Engineer: The target is an HMA domain-containing protein from Myxococcia, possibly just one domain of it: MKKVIAGFLLAAGLSTAALAAEKTETIQVSGWHCGGCAAKTESALKDVKGVTTVLADRNKKSVTVTYDDSKVKRADLEKAITDSGFSAN

The starting design is a 76-residue minibinder: SFFDRFAGYNKEVVEKIKEKAQEIFKKIPDEEAKKKIQDLLFAYFKNRVEAGLSDEQIVADNFDFLEDAYEEVKNS

How does it sit?

Analyst: Every structure and binding effect here is computed, not measured. On binder helix 3, Leu40 and Tyr44 cover target Ala39, Asn47 and Arg48 engage target Glu42, and Glu50 pairs with target Lys46. Binder Ala51 and loop residue Leu53 rest against target Leu55. Helix 4 reaches target Gly35, Ala39 and Arg58.

Engineer: Binder Asn47 hydrogen-bonds to target Glu42 and touches Val54, while Leu53 meets target Leu55. What does Asn47Asp + Leu53Trp do?

Analyst: It comes out far behind in the prediction, with no reliable pose. Aspartate may repel target Glu42, though the bulky tryptophan could also contribute.

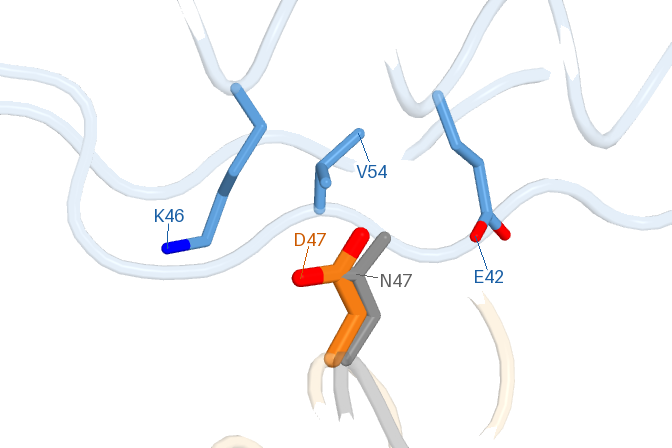
Asn47Asp is overlaid on the earlier pose, with the old side chain gray, the new one orange, and target Glu42, Lys46 and Val54 blue. The close-ups each come from a single predicted structure, whose polar contacts are dashed; the text goes by what most predictions agree on, which may be fewer bonds.

Engineer: Tyr44 lies against target Ala39 and Glu42, and Glu72 bonds to the target's Gly35 backbone. What about Tyr44Asp + Glu72Gln?

Analyst: That is predicted to be strongly deleterious. No convincing placement emerges, plausibly because an acid replaces aromatic packing beside target Glu42.

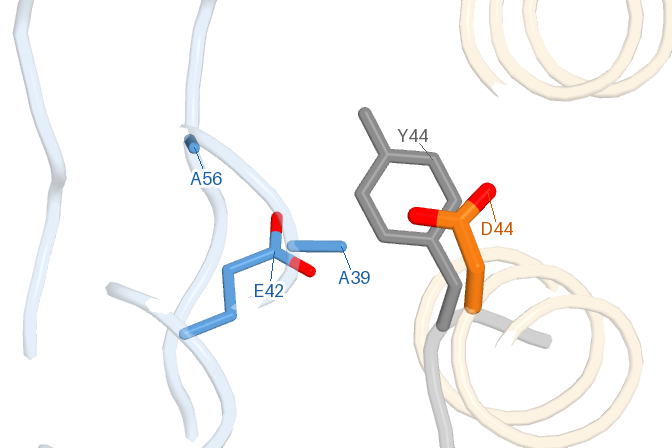
Tyr44Asp is shown with target Ala39, Glu42 and Ala56.

Engineer: And Arg48Glu + Leu53Gln? Both original residues touch target Leu55, and the arginine also salt-bridges Glu42 and bonds to Ala56's backbone.

Analyst: The prediction puts it far behind, without a dependable pose. Charge reversal probably turns attraction into repulsion, but neither mutation is isolated.

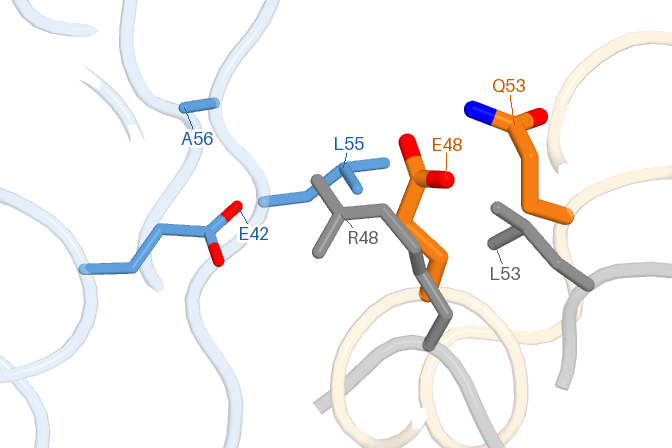
Arg48Glu + Leu53Gln appears with target Glu42, Leu55 and Ala56.

Engineer: Lys26Ala + Glu72Asp changes a helix 2 residue with no lasting target contact and shortens the acid at target Gly35. How does it fare?

Analyst: It is predicted to be neutral, so the start remains the incumbent. Asp72 touches target Cys34 and Gly35 and bonds to the Gly35 and Gly36 backbones, yet those contacts bring no evident gain.

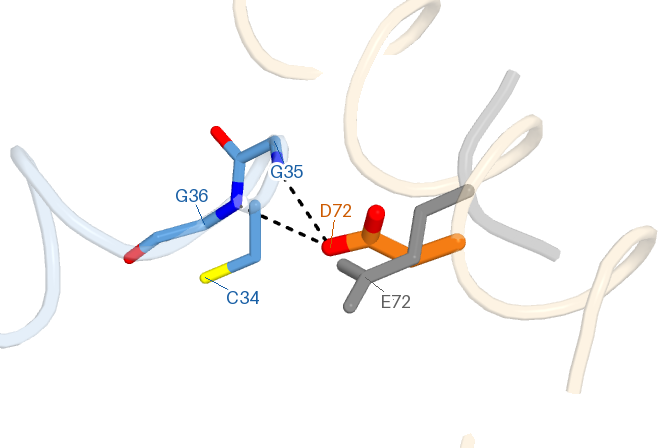
Glu72Asp is shown with target Cys34, Gly35 and Gly36.

Engineer: Binder Leu40 packs against target Ala39 and Lys40. What of Leu40Ile + Asn47Asp + Glu72Leu, which also changes the partners of target Glu42 and Gly35?

Analyst: It falls far behind in the prediction, and its placement is uncertain. Asn47Asp is again a suspect, though never tested alone, and leucine's side chain cannot hydrogen-bond.

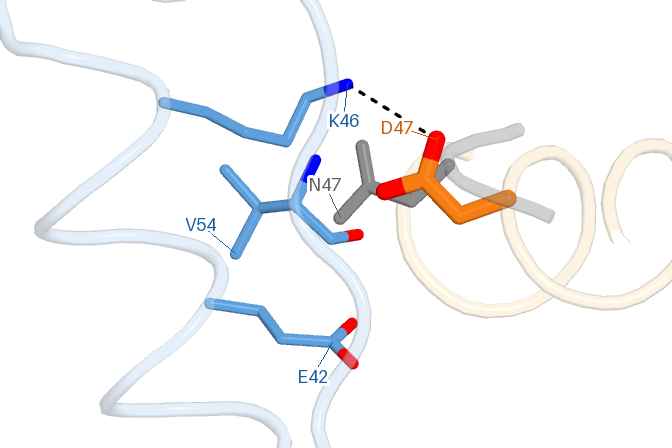
Asn47Asp appears with target Glu42, Lys46 and Val54.

Engineer: Leu40Val + Glu72Gln revisits the residues facing target Ala39, Lys40 and Gly35. What happens?

Analyst: This step is predicted to be deleterious. Val40 only grazes target Ala39, binder Phe65 loses that residue, and Gln72 touches target Cys34 without the backbone bond. Valine may be too short here.

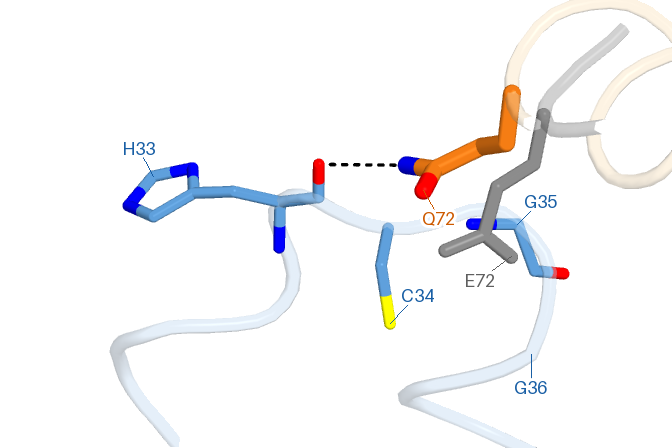
Glu72Gln is drawn with target His33, Cys34, Gly35 and Gly36.

Engineer: Binder Ala43, on helix 3, has no stable contact, and Glu72 still holds target Gly35. What about Ala43Glu + Glu72Asp?

Analyst: It comes out ahead in the prediction and becomes the incumbent. Glu43 hydrogen-bonds to target Ser43, while Asp72 touches target Cys34 and bonds to the Gly35 and Gly36 backbones. Since Glu72Asp was neutral alongside Lys26Ala, Glu43 likely makes the difference, alone or with Asp72.

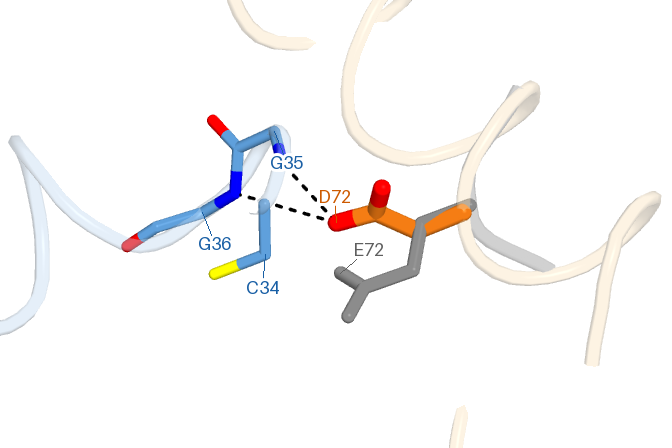
Glu72Asp appears beside target Cys34, Gly35 and Gly36.

Engineer: Binder Leu40 and Phe65 share target Ala39. How does Leu40Trp + Phe65Ile compare?

Analyst: It is predicted to be strongly deleterious. Trp40 spreads over target Gly35, Gly36 and Ala39, and Ile65 meets Gly36. The bonds to target Ser43 and Gly36 disappear, suggesting that redistributed bulk disturbs the fit.

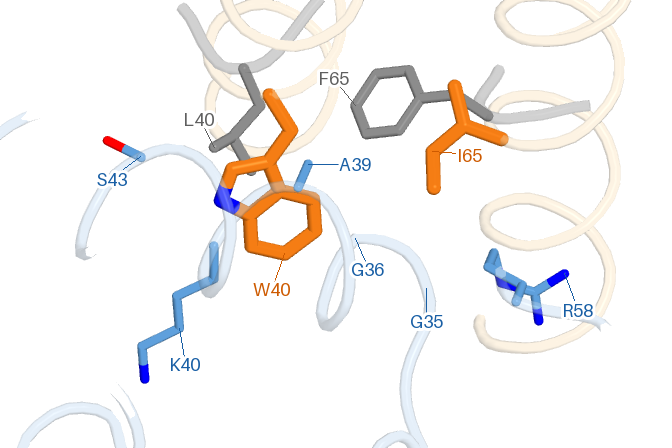
Leu40Trp + Phe65Ile is shown with target Gly35, Gly36, Ala39 and Lys40.

Engineer: Asp68 touches target Gly35 and salt-bridges Arg58. What if it changes along with that same leucine, in Leu40Tyr + Asp68Tyr?

Analyst: The pair comes out behind in the prediction. Tyr40 keeps leucine's partners, but Tyr68 meets target Arg58 without a salt bridge, and binder Glu43 and Asp72 lose their hydrogen bonds. Ring packing apparently cannot compensate.

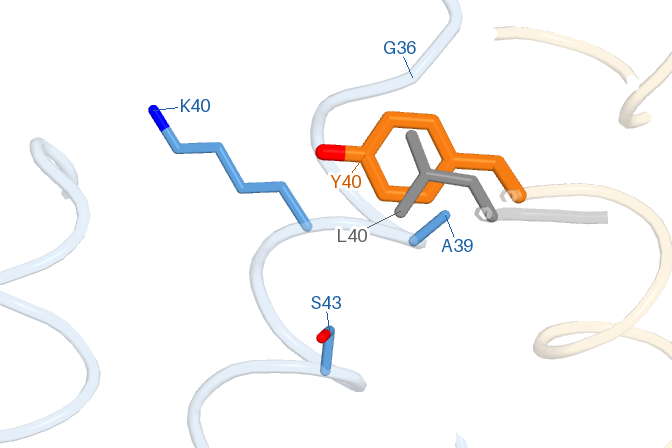
Leu40Tyr appears with target Gly36, Ala39, Lys40 and Ser43.

Engineer: And Arg48Met + Asp68His + Asp72Asn, replacing the charged partners of target Glu42, Arg58 and the glycine loop?

Analyst: A large loss is predicted, with no trustworthy pose. Removing both salt bridges is a plausible cause.

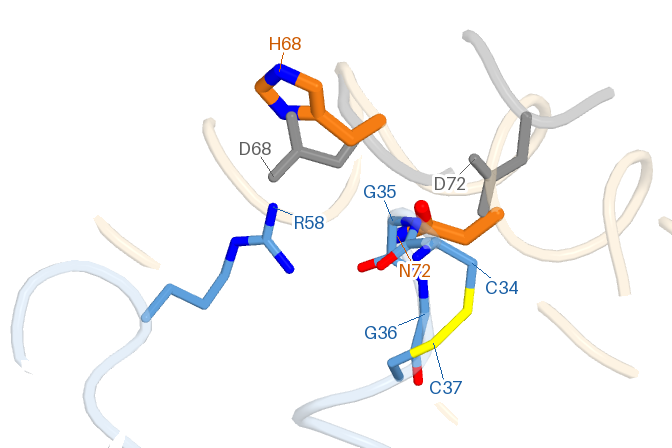
Asp68His + Asp72Asn is overlaid on the earlier pose near target Cys34, Gly35, Gly36 and Arg58.

Engineer: Leu40Tyr + Tyr44Trp + Glu50Trp enlarges the residues over target Ala39 and replaces the salt-bridge partner of target Lys46. What follows?

Analyst: It lands far behind in the prediction and cannot be placed reliably. Crowding and the missing charge could both matter.

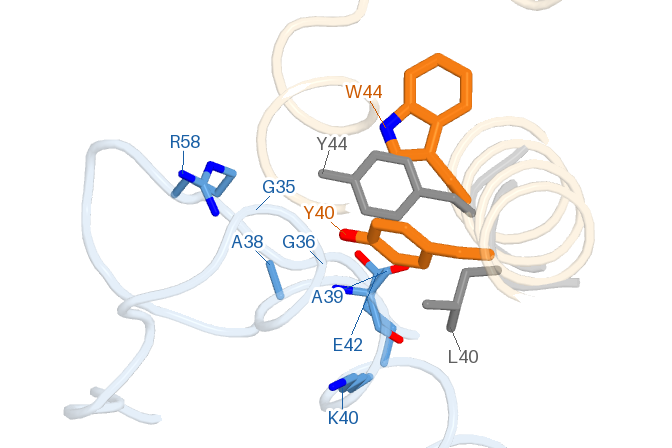
Leu40Tyr + Tyr44Trp is overlaid on the earlier pose near target Ala39, Lys40 and Glu42.

Engineer: What about Leu40Ile + Leu53Trp, at the leucines touching target Ala39, Lys40 and Leu55?

Analyst: It is predicted to be strongly deleterious, leaving the pose unresolved. Isoleucine's branching or tryptophan's size may fit poorly, but there are no reliable contacts to distinguish them.

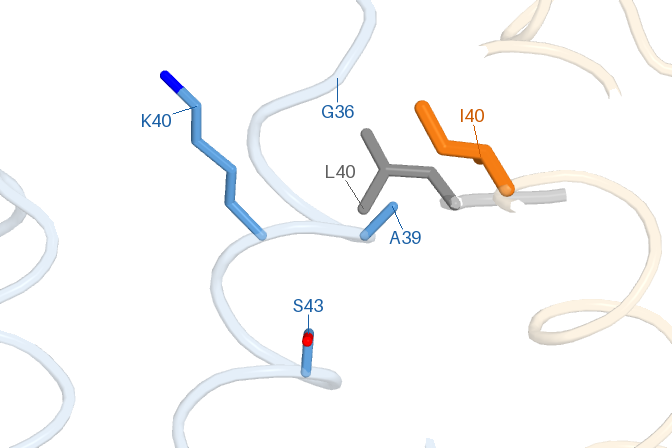
Leu40Ile is drawn with target Gly36, Ala39, Lys40 and Ser43.

Engineer: Asn47 bonds to target Glu42, and Asp68 pairs with target Arg58. How does Asn47His + Asp68Gln do?

Analyst: The prediction is neutral, and the incumbent stays. His47 keeps the bond and touches target Lys46 and Val54. Gln68 hydrogen-bonds to target Arg58, which gains a salt bridge from binder Asp64, while the bond to target Ser43 goes. These exchanges may cancel out.

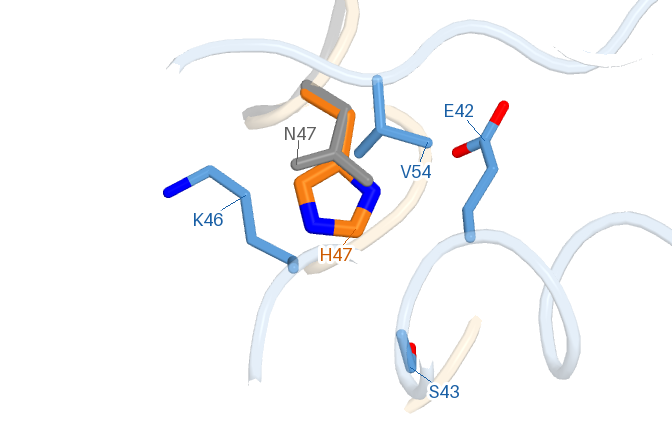
Asn47His appears with target Glu42, Ser43, Lys46 and Val54.

Engineer: Tyr44Asn + Asn47Gln + Asp72Lys alters the ring and amide at target Glu42, plus the acid at the glycine loop. What is the result?

Analyst: It comes out behind in the prediction, in a different pose. Asn44 scarcely reaches target Glu42, Gln47 bonds to the target's Val54 backbone, and Lys72 bonds to target Ser43. Losing the ring and loop contacts may let the binder shift.

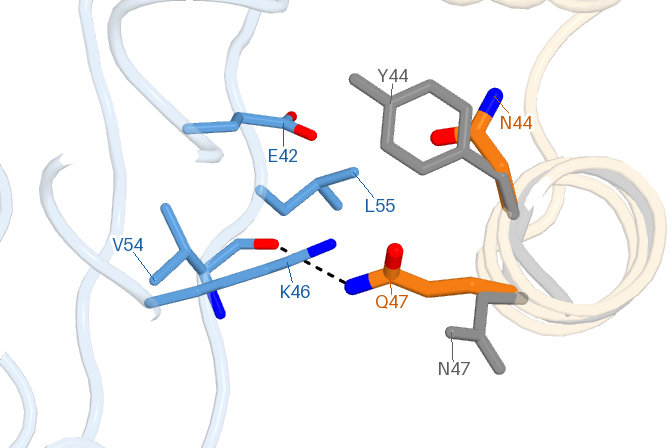
Tyr44Asn + Asn47Gln is shown near target Glu42, Lys46, Val54 and Leu55, with the old binder overlaid on the new pose.

Engineer: Binder Lys36, on helix 3, has no persistent contact, while Asp68 bridges to target Arg58. What does Lys36Glu + Asp68Lys do?

Analyst: It is predicted to be beneficial, and both mutations carry forward. Glu36 salt-bridges target Lys40. Lys68 packs against target Gly35 and Arg58 despite the like charge, and binder Asp64 pairs with that arginine. The new bridges may outweigh the repulsion.

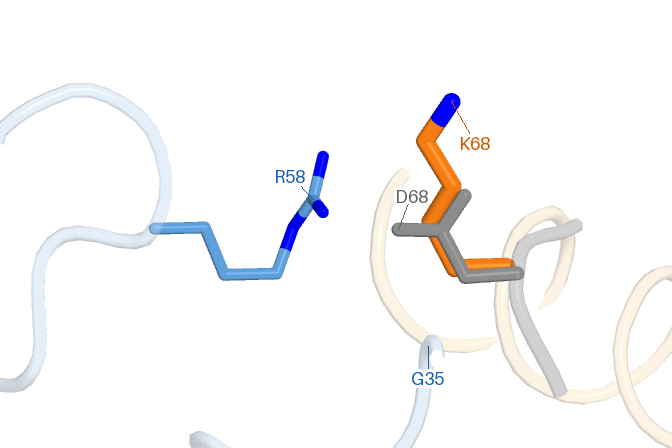
Asp68Lys is drawn with target Gly35 and Arg58.

Engineer: Leu53 touches target Leu55, Lys68 sits by target Arg58, and helix 4's Ala69 lacks a steady partner. What about Leu53Ala + Lys68Asp + Ala69Tyr?

Analyst: This step comes out ahead in the prediction and becomes the incumbent. Asp68 regains its salt bridge and bonds to the target's Gly36 backbone, which binder Asp72 releases. Ala53 loses contact, Tyr69 brushes the target glycines, and binder Asn47 and Phe65 gain packing. Restored charge pairing is a likely contributor, though not isolated.

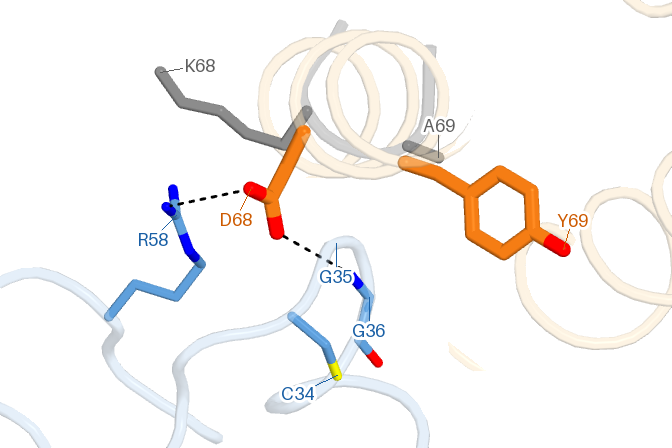
Lys68Asp + Ala69Tyr appears with target Cys34, Gly35, Gly36 and Arg58.

Engineer: Which design is best overall?

Analyst: That incumbent, far ahead of the start in the prediction: SFFDRFAGYNKEVVEKIKEKAQEIFKKIPDEEAKKEIQDLLFEYFKNRVEAGASDEQIVADNFDFLEDYYEDVKNS

It carries Lys36Glu + Ala43Glu + Leu53Ala + Ala69Tyr + Glu72Asp. Its interface is confidently modelled, although Glu36's bridge to target Lys40 is not among its steady contacts.

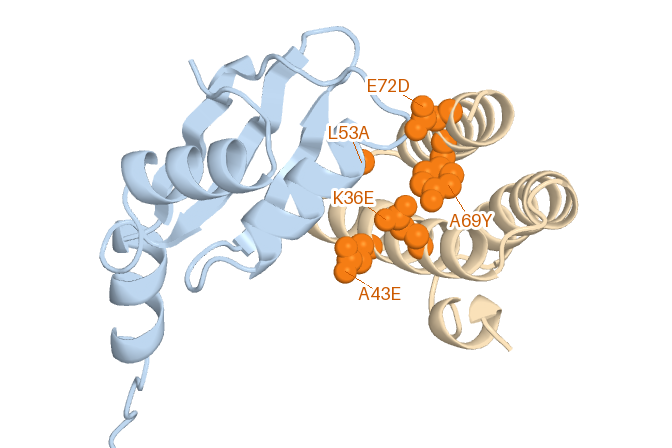
The final complex shows the target in pale blue, the binder in pale orange, and side chains changed from the start as orange spheres.

Engineer: What does this target want from a binder?

Analyst: The predictions favor Leu40, Tyr44 and Phe65 around target Ala39, surrounded by complementary polar groups. Target Glu42 suits Arg48 and a hydrogen-bond donor at binder position 47, asparagine or perhaps histidine. Binder acids fit at 43 for target Ser43, 50 for Lys46, 64 and 68 for Arg58, 72 for the glycine loop backbone, and possibly 36 for Lys40. Position 68 tolerates some variation, and 53 can be small.

They disfavor acids at binder positions 44, 47 and 48, aromatic or beta-branched residues at 40, and tryptophan at 53, though each warning is inferred from combined mutations.